# Substitutions in a minibinder against a phage gp6-like head-tail connector protein

The starting design was an 89-residue minibinder that laid two helices against the phage gp6-like head-tail connector protein from Eubacteriales.

Target sequence: MTFSENLIQDLMRTVRGKSQVTKLDVTDLAEACVVDLSLVGVYVTDPEEPLCKQALKLYCKGHYGYDKDQTTFRAAYAALRDSMALSGDYGKKEVNQDG

Starting binder sequence: NEEEEEDEKMFFRMLAFIMKALAKFAKRADDPDDAIEKLVDFFNKIKIKLGKFVNSKKARKALEDLLEFIKELIDKLEKKKKKEKEDDD

The predicted pose of the binder on its target:
């Protein structure tokens, strides 16, 4: 999945990083987050959707650098992810056929 | 400070989203037993995992409100389960 520059900048601001190394790390984490969501049946089609972006932000806070609150953000991410899975709003989209 | 306030706002926004997602789940559930089991599991995870790390009085109150909300959803499903069982019998 390709993430917009605006989204990556939002994630960088969230982890309070500004370097090119931070940008690469955040991009890798965003990709990992989407994969983790897919493993519980949450399929992200628009990563800029507010709830999806919230999940990405929490994931990055929980895995970037050595933030003293990483464990809190990891727990918060897991809670949000599990609720998204339960909601049923992020299931795999069916391919519709005309005919 | 400003960074801590932003982190706290992120946490409260997350809790609001969770409440909405769980309400949708409970409303749409076809099998009350399965739904109750999943909500109980979610309740226990949140109580343990987030309860450890909530350090402000405001954030703790918000978490307690979420936990109470989940209990209300479970209660509604228990009543639905009881009603459906009586109809089947």
């Amino acid at each position: 999945m390709t993430f917009s520059e605006n989204l990556i900048q939002d994630l960088m601001r969230t982890v309070r990083g500004k370097s090119q190394v931070t940008k690469l790390d955040v991009t890798d984490l965003a990709e990992a987050c989407v994969v983790d969501l897919s493993l519980v049946g949450v399929y992200v089609t628009d990563p800029e959707e507010p709830l999806c972006k919230q999940a990405l932000k929490l994931y990055c806070k929980g895995h970037y650098g050595y933030d003293k609150d990483q464990t809190t953000f990891r727990a918060a991410y897991a809670a949000l992810r599990d609720s998204m899975a339960l909601s049923g709003d992020y299931g795999k989209k069916e391919v519709n056929q005309d005919g | 400070n400003e960074e801590e306030e932003e982190d706290e706002k992120m946490f409260f926004r997350m809790l609001a989203f969770i409440m909405k997602a769980l309400a949708k789940f409970a409303k749409r559930a076809d099998d009350p037993d399965d739904a109750i089991e999943k909500l109980v599991d979610f309740f226990n995870k949140i109580k343990i995992k987030l309860g450890k790390f909530v350090n402000s009085k405001k954030a703790r109150k918000a978490l307690e409100d979420l936990l109470e909300f989940i209990k209300e959803l479970i209660d509604k499903l228990e009543k639905k389960k009881k009603k459906e069982k009586e109809d089947d019998d």

Binder helix 1 ran Met10, Met14, Phe17 and Ile18 along a largely nonpolar target surface including Leu51, Leu58 and Leu80. Its acidic end met target Arg16 and Lys61, and its basic end met target Asp89. Helix 2 covered the target from Thr71 to Leu86.

All structures and binding outcomes here are computed predictions, not assay results. Each design was built on and compared with the best so far, called the reference. Substitutions always refer to the binder.

## Design 1: p.Ile18Met, p.Lys38Asp, p.Leu50Met

These substitutions were predicted to weaken binding greatly and were dropped. Ile18 had rested on target Ala79, Leu80 and Ser83, Lys38 on target Leu86, and Leu50 on target Ala75 and Ala76. The variant could not be placed reliably, so there were no new contacts to explain the loss.

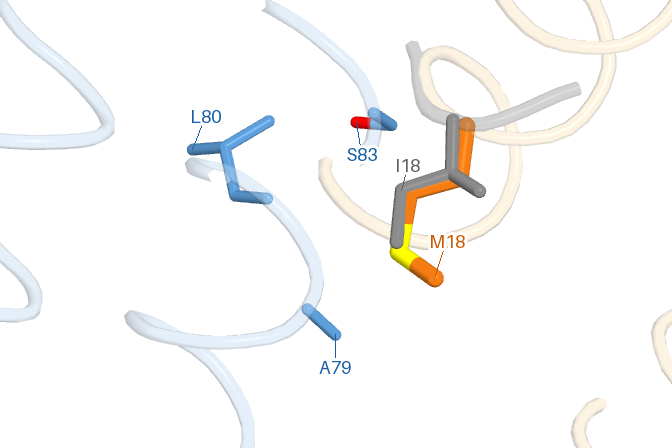
Close-up of p.Ile18Met with target Ala79, Leu80 and Ser83, showing the old side chain in gray, the new in orange and target residues in blue. Throughout, dashed lines are the polar contacts of just the one model drawn; a bond that most other predictions lack is treated as absent in the text.

## Design 2: p.Asp7Asn, p.Asp41Asn, p.Phe53Val

The predicted effect on binding was an improvement, making this the reference. Position 7 traded salt bridges with target Arg16 and Lys61 for a hydrogen bond to Lys61, which binder Glu3 now paired with. Val53 still touched target Thr71 and Thr72 and added a backbone hydrogen bond to the latter. Position 41 made no lasting contact either way. Shedding acidic charge near target Asp67 and Asp69 may have helped, but no substitution was isolated.

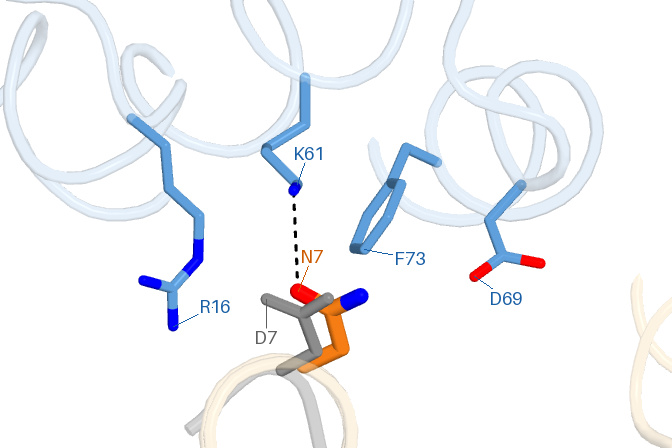
Close-up of p.Asp7Asn with target Arg16, Lys61, Asp67 and Asp69.

## Design 3: p.Glu3Ala, p.Phe17His, p.Lys38Arg

What this variant did to predicted binding was reduce it, so it was discarded. Ala3 gave up the salt bridges to target Arg16 and Lys61. His17 kept target Leu51 and Gln54 but lost Pro50, while Arg38 still lay against target Leu86. A smaller, more polar ring may have covered the proline and leucine patch less well.

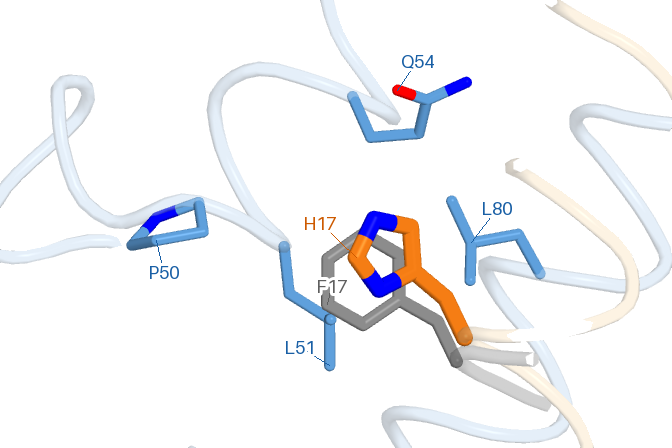
Close-up of p.Phe17His with target Pro50, Leu51, Gln54 and Leu80.

## Design 4: p.Glu3Gln, p.Lys24Ile, p.Phe42Trp

This set weakened predicted binding sharply and was not kept. Gln3 replaced salt bridges with hydrogen bonds to target Arg16 and Asp67, and Ile24 could not pair with target Asp89. Trp42 touched the same residues as phenylalanine, but binder Lys45 lost its bridge to target Asp82. Lost charge pairs and tryptophan's bulk were both plausible causes.

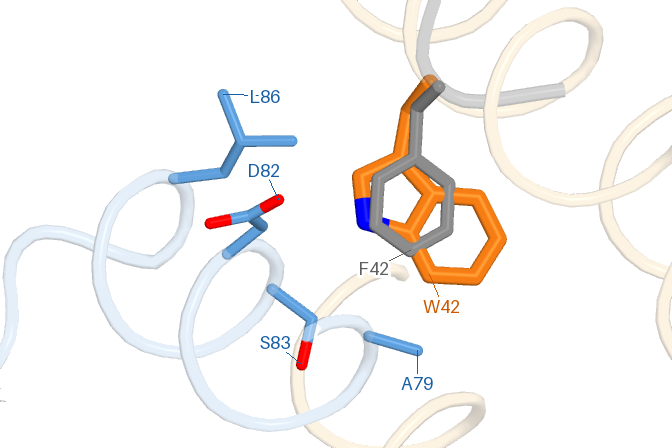
Close-up of p.Phe42Trp with target Ala79, Asp82, Ser83 and Leu86.

## Design 5: p.Arg13Leu, p.Ile18Val

Judged against the reference, the computed effect was a gain, and both were carried forward. Leu13 lay against target Gln54 as arginine had. The shorter Val18 kept target Leu80 and Ser83 but released Ala79. Binder Phe11 now reached target Thr72 and Ala76, and binder Asn7 bonded to target Asp69. Although some other contacts lapsed, helix 1 may have settled more favorably.

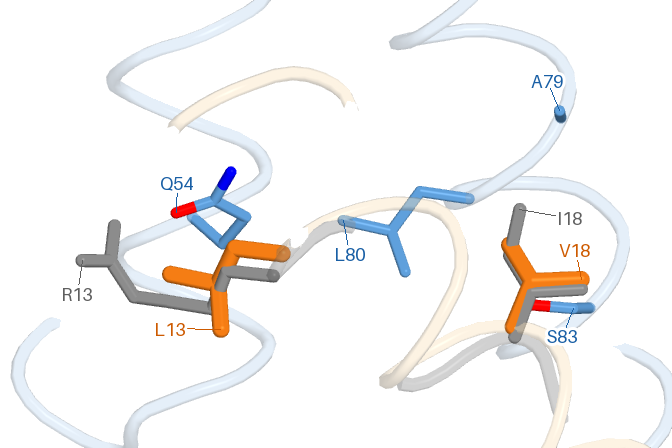
Close-up of p.Ile18Val and p.Arg13Leu with target Gln54, Ala79, Leu80 and Ser83.

## Design 6: p.Phe25Ala, p.Phe42Tyr

What this pair did to modelled binding was improve it, and it became the reference. Ala25 still touched target Leu86, suggesting that a ring was unnecessary there. Tyr42 retained target Asp82, Ser83 and Leu86, regained Ala79 and hydrogen-bonded to its backbone. Tyrosine offers both a flat packing face and a hydroxyl, which may suit this partly polar patch, though either substitution could have supplied the gain.

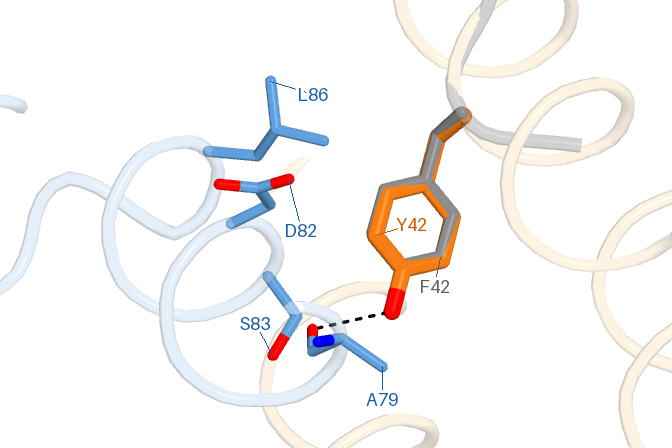
Close-up of p.Phe42Tyr with target Ala79, Asp82, Ser83 and Leu86.

## Design 7: p.Phe12Leu, p.Met14Thr

These substitutions were predicted to strengthen binding and entered the reference. Position 12 stayed off the interface. Thr14 preserved methionine's packing against target Leu58 and Ala76 and added a hydrogen bond to target Gln54. Having both a methyl and a hydroxyl plausibly suited that mixed site. The gain came despite binder Glu3 losing its bridge to target Lys61.

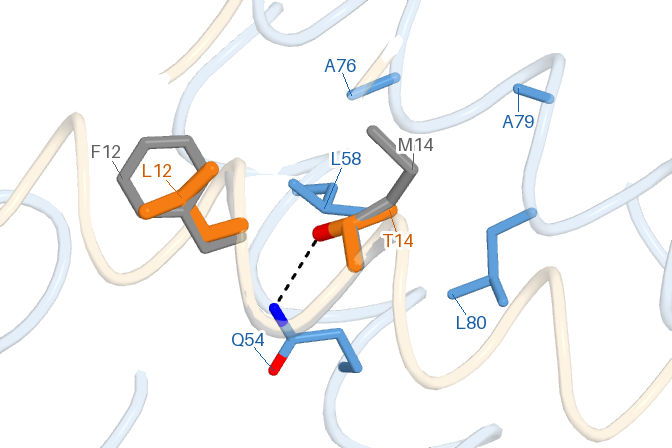
Close-up of p.Met14Thr and p.Phe12Leu with target Gln54, Leu58 and Ala76.

## Design 8: p.Asp31Lys, p.Asn55Lys

The predicted effect was neutral, so the reference stood. Neither loop position had engaged the target. Lys31 still did not, while Lys55 formed a salt bridge with target Asp69. Exposed charge pairs compete with water, which may explain the lack of benefit.

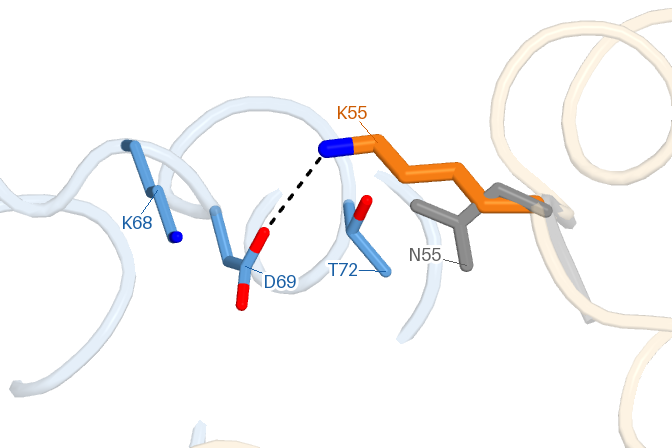
Close-up of p.Asn55Lys with target Lys68, Asp69 and Thr72.

## Design 9: p.Glu3Ala, p.Leu22Pro

This variant cut predicted binding severely and was rejected. Ala3 lost target Arg16, and position 22 moved from target Ser83 to Leu86. Binder Met10 and Tyr42 lost their hydrogen bonds to the target. Proline cannot donate a helical backbone hydrogen bond, so distortion of helix 1 was a likely cause.

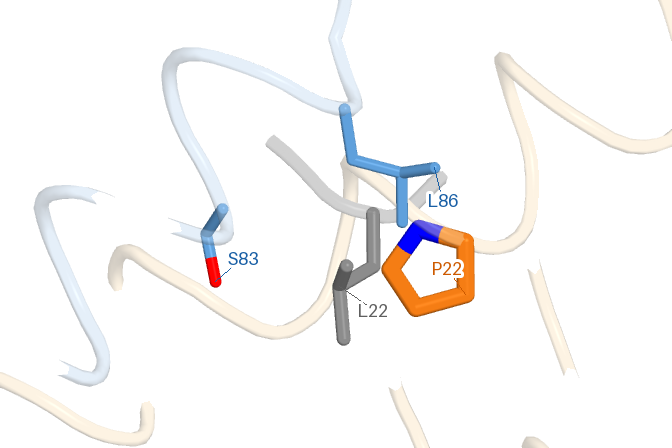
Close-up of p.Leu22Pro with target Ser83 and Leu86.

## Design 10: p.Glu3Tyr, p.Glu6Asp

These left predicted binding essentially unchanged and were not adopted. Tyr3 kept target Arg16 and replaced a like-charge approach to target Asp67 with a hydrogen bond. Asp6 preserved glutamate's salt bridge to target Arg16. This end of the helix appeared tolerant.

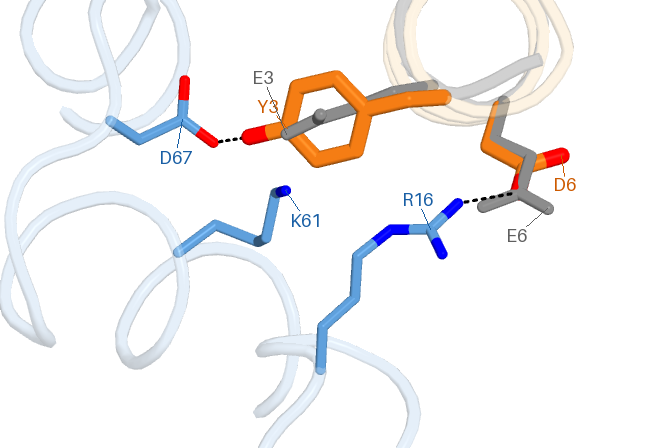
Close-up of p.Glu3Tyr and p.Glu6Asp with target Arg16, Lys61 and Asp67.

## Design 11: p.Val18Ile, p.Arg28Asn

The effect on modelled binding was neutral, leaving the reference in place. Ile18 recovered target Ala79, while Asn28 lost arginine's salt bridge to target Asp89 and hydrogen bond to the target Ser87 backbone. Either the changes offset each other or neither mattered much.

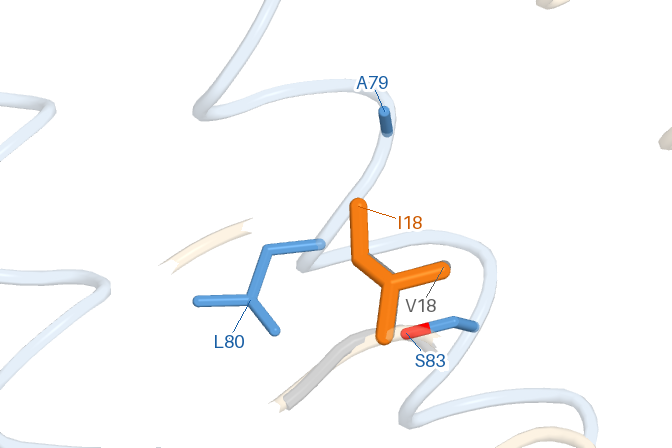
Close-up of p.Val18Ile with target Ala79, Leu80 and Ser83.

## Design 12: p.Met10Asp, p.Leu22Trp, p.Ile46Asn

What these did to predicted binding was reduce it drastically, and they were abandoned. No dependable binding arrangement emerged. Met10 had nestled among target Thr14, Lys57, Leu58, Lys61 and Phe73, where burying a carboxylate could be costly. Trp22 added bulk where leucine had met target Ser83, and Asn46 replaced a hydrophobic residue that only grazed target Ala79. Any of them could have contributed.

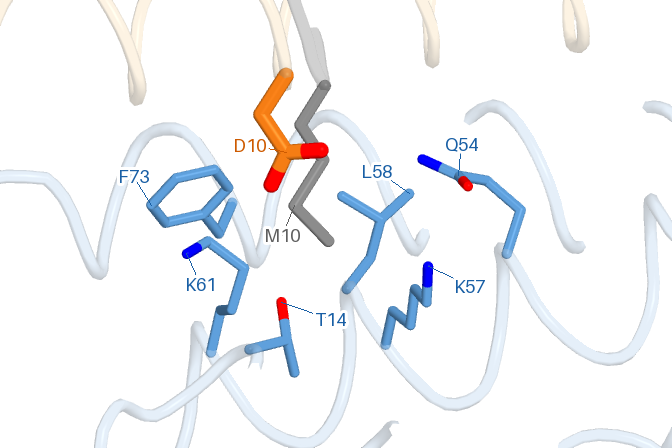
Close-up of p.Met10Asp with target Thr14, Lys57, Leu58, Lys61 and Phe73.

## Design 13: p.Glu3Ala, p.Tyr42His, p.Val53Ala

This combination left computed binding about the same and was not retained. Ala3 only brushed target Arg16, and Ala53 kept just target Thr72. His42 hydrogen-bonded to target Ser83 instead of the Ala79 backbone. Since p.Glu3Ala was tolerated here, its companions became the likelier causes of the loss in design 9 and perhaps design 3.

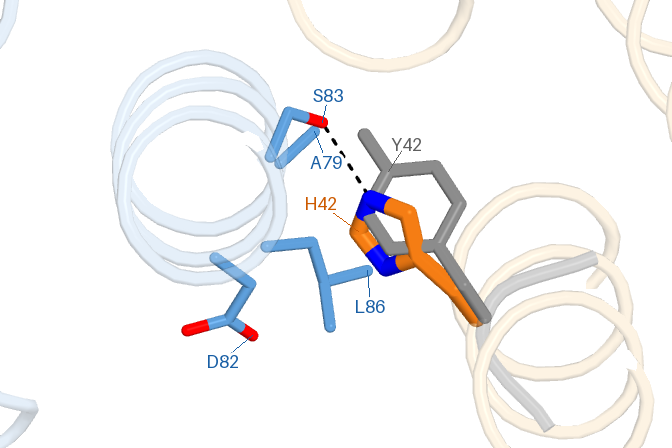
Close-up of p.Tyr42His with target Ala79, Asp82, Ser83 and Leu86.

## Design 14: p.Asn7His, p.Phe17Val

The predicted effect was a reduction, so the reference held. His7 maintained the hydrogen bonds to target Lys61 and Asp69 and added packing against both. Val17 reached only target Leu51, losing Pro50 and Gln54. As in design 3, the contacts pointed toward poorer coverage by position 17.

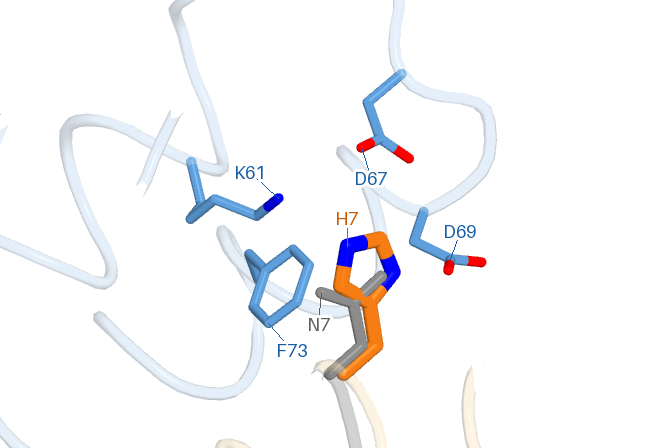
Close-up of p.Asn7His with target Lys61, Asp67, Asp69 and Phe73.

## Design 15: p.Phe17Tyr, p.Tyr42Val

This variant did essentially nothing to predicted binding and was set aside. Tyr17 preserved target Pro50, Leu51 and Gln54, consistent with a preference for a six-membered ring. Val42 lost the hydrogen bond and most of tyrosine's packing, and binder Lys45 let go of target Asp82. Tyr42 therefore looked replaceable, unless Tyr17 or new contacts from binder Val18 and Ile46 to target Ala79 compensated.

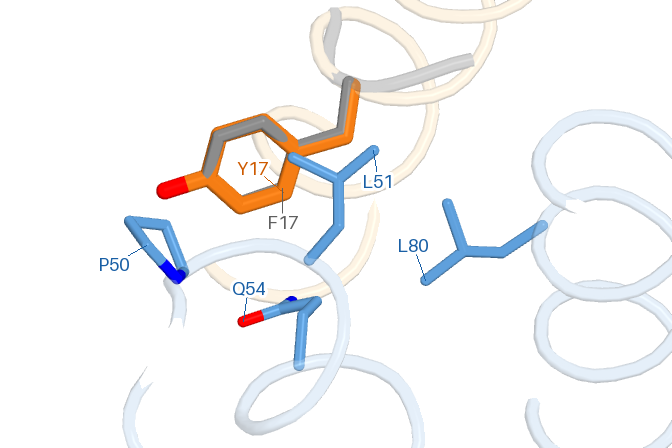
Close-up of p.Phe17Tyr with target Pro50, Leu51, Gln54 and Leu80.

## Design 16: p.Leu22Phe, p.Arg28Leu

These were predicted to weaken binding greatly and were dropped. Phe22 added target Leu86 to its Ser83 contact, but binder Tyr42 lost target Ala79. Leu28 lost target Ser87 and Asp89. Design 11 had tolerated losing the arginine, so crowding by Phe22 seemed the likelier cause.

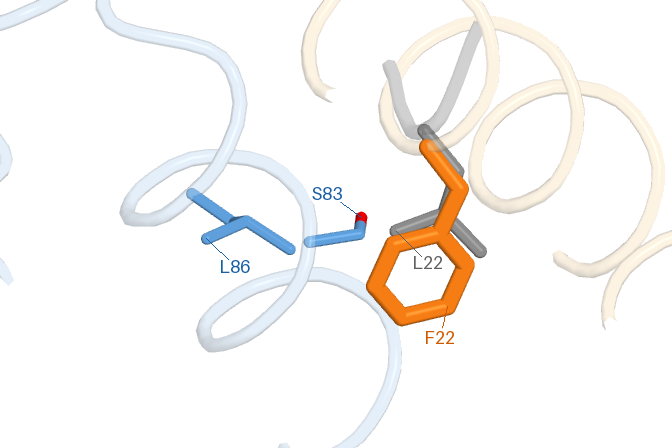
Close-up of p.Leu22Phe with target Ser83 and Leu86.

## Design 17: p.Met10Val, p.Arg28Thr

The modelled effect was neutral, and the reference stayed. Val10 kept the backbone hydrogen bond to target Gln54 but packed only against target Phe73. Thr28 lost target Asp89 and merely skimmed Ser87. The contacts did not explain why these losses cost so little.

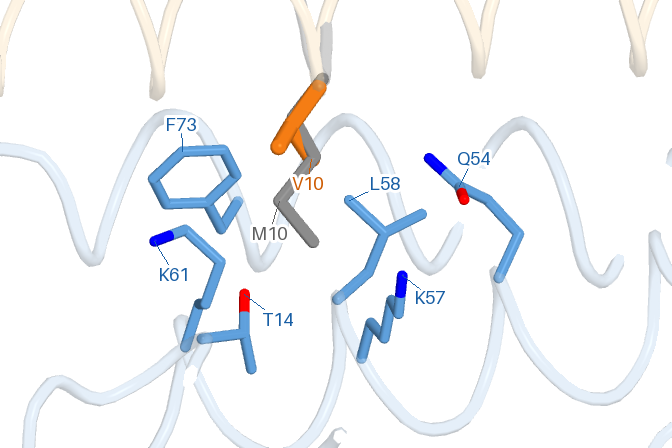
Close-up of p.Met10Val with target Gln54, Leu58, Lys61 and Phe73.

## The resulting binder

Design 7 was the overall best, with a confidently modelled interface and far better predicted binding than the start. It carried p.Asp7Asn, p.Phe12Leu, p.Arg13Leu, p.Met14Thr, p.Ile18Val, p.Phe25Ala, p.Asp41Asn, p.Phe42Tyr and p.Phe53Val.

Final binder sequence: NEEEEENEKMFLLTLAFVMKALAKAAKRADDPDDAIEKLVNYFNKIKIKLGKVVNSKKARKALEDLLEFIKELIDKLEKKKKKEKEDDD

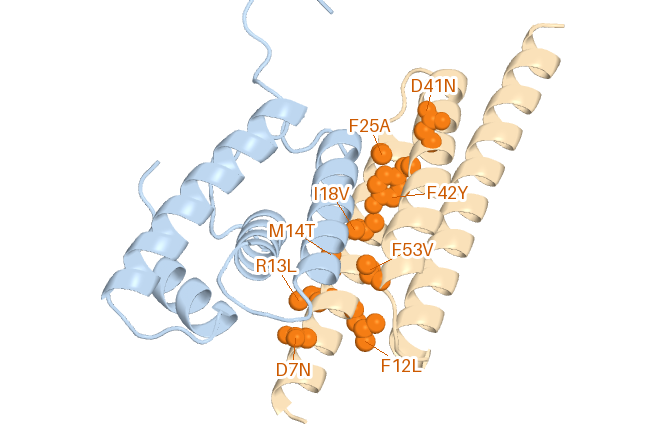
The whole final complex, with the target in pale blue, the binder in pale orange and side chains differing from the start as orange spheres.

## What the target wants from a binder

Because substitutions came in groups, these preferences are inferences. The predictions favor an intact helix 1 carrying most of the interface. They favor asparagine at binder position 7 between target Lys61 and Asp69, a nonpolar residue at 10 against target Phe73, and threonine at 14 beside target Gln54 and Leu58. Further along, they favor phenylalanine or tyrosine at 17 over target Pro50 and Leu51, valine or isoleucine at 18 against target Leu80, and leucine at 22 by target Ser83.

On helix 2, tyrosine at 42 fitted the surface from target Ala79 to Leu86, although histidine and valine were tolerated. Small side chains sufficed at binder positions 25 and 53. The salt bridges from binder Glu3 and Arg28 appeared dispensable, and adding one at 55 brought no evident gain.

The predictions argue against proline or aromatic bulk at binder position 22 and against histidine or valine at 17. More tentatively, they disfavor aspartate at 10, tryptophan at 42 and removal of the lysine at 24.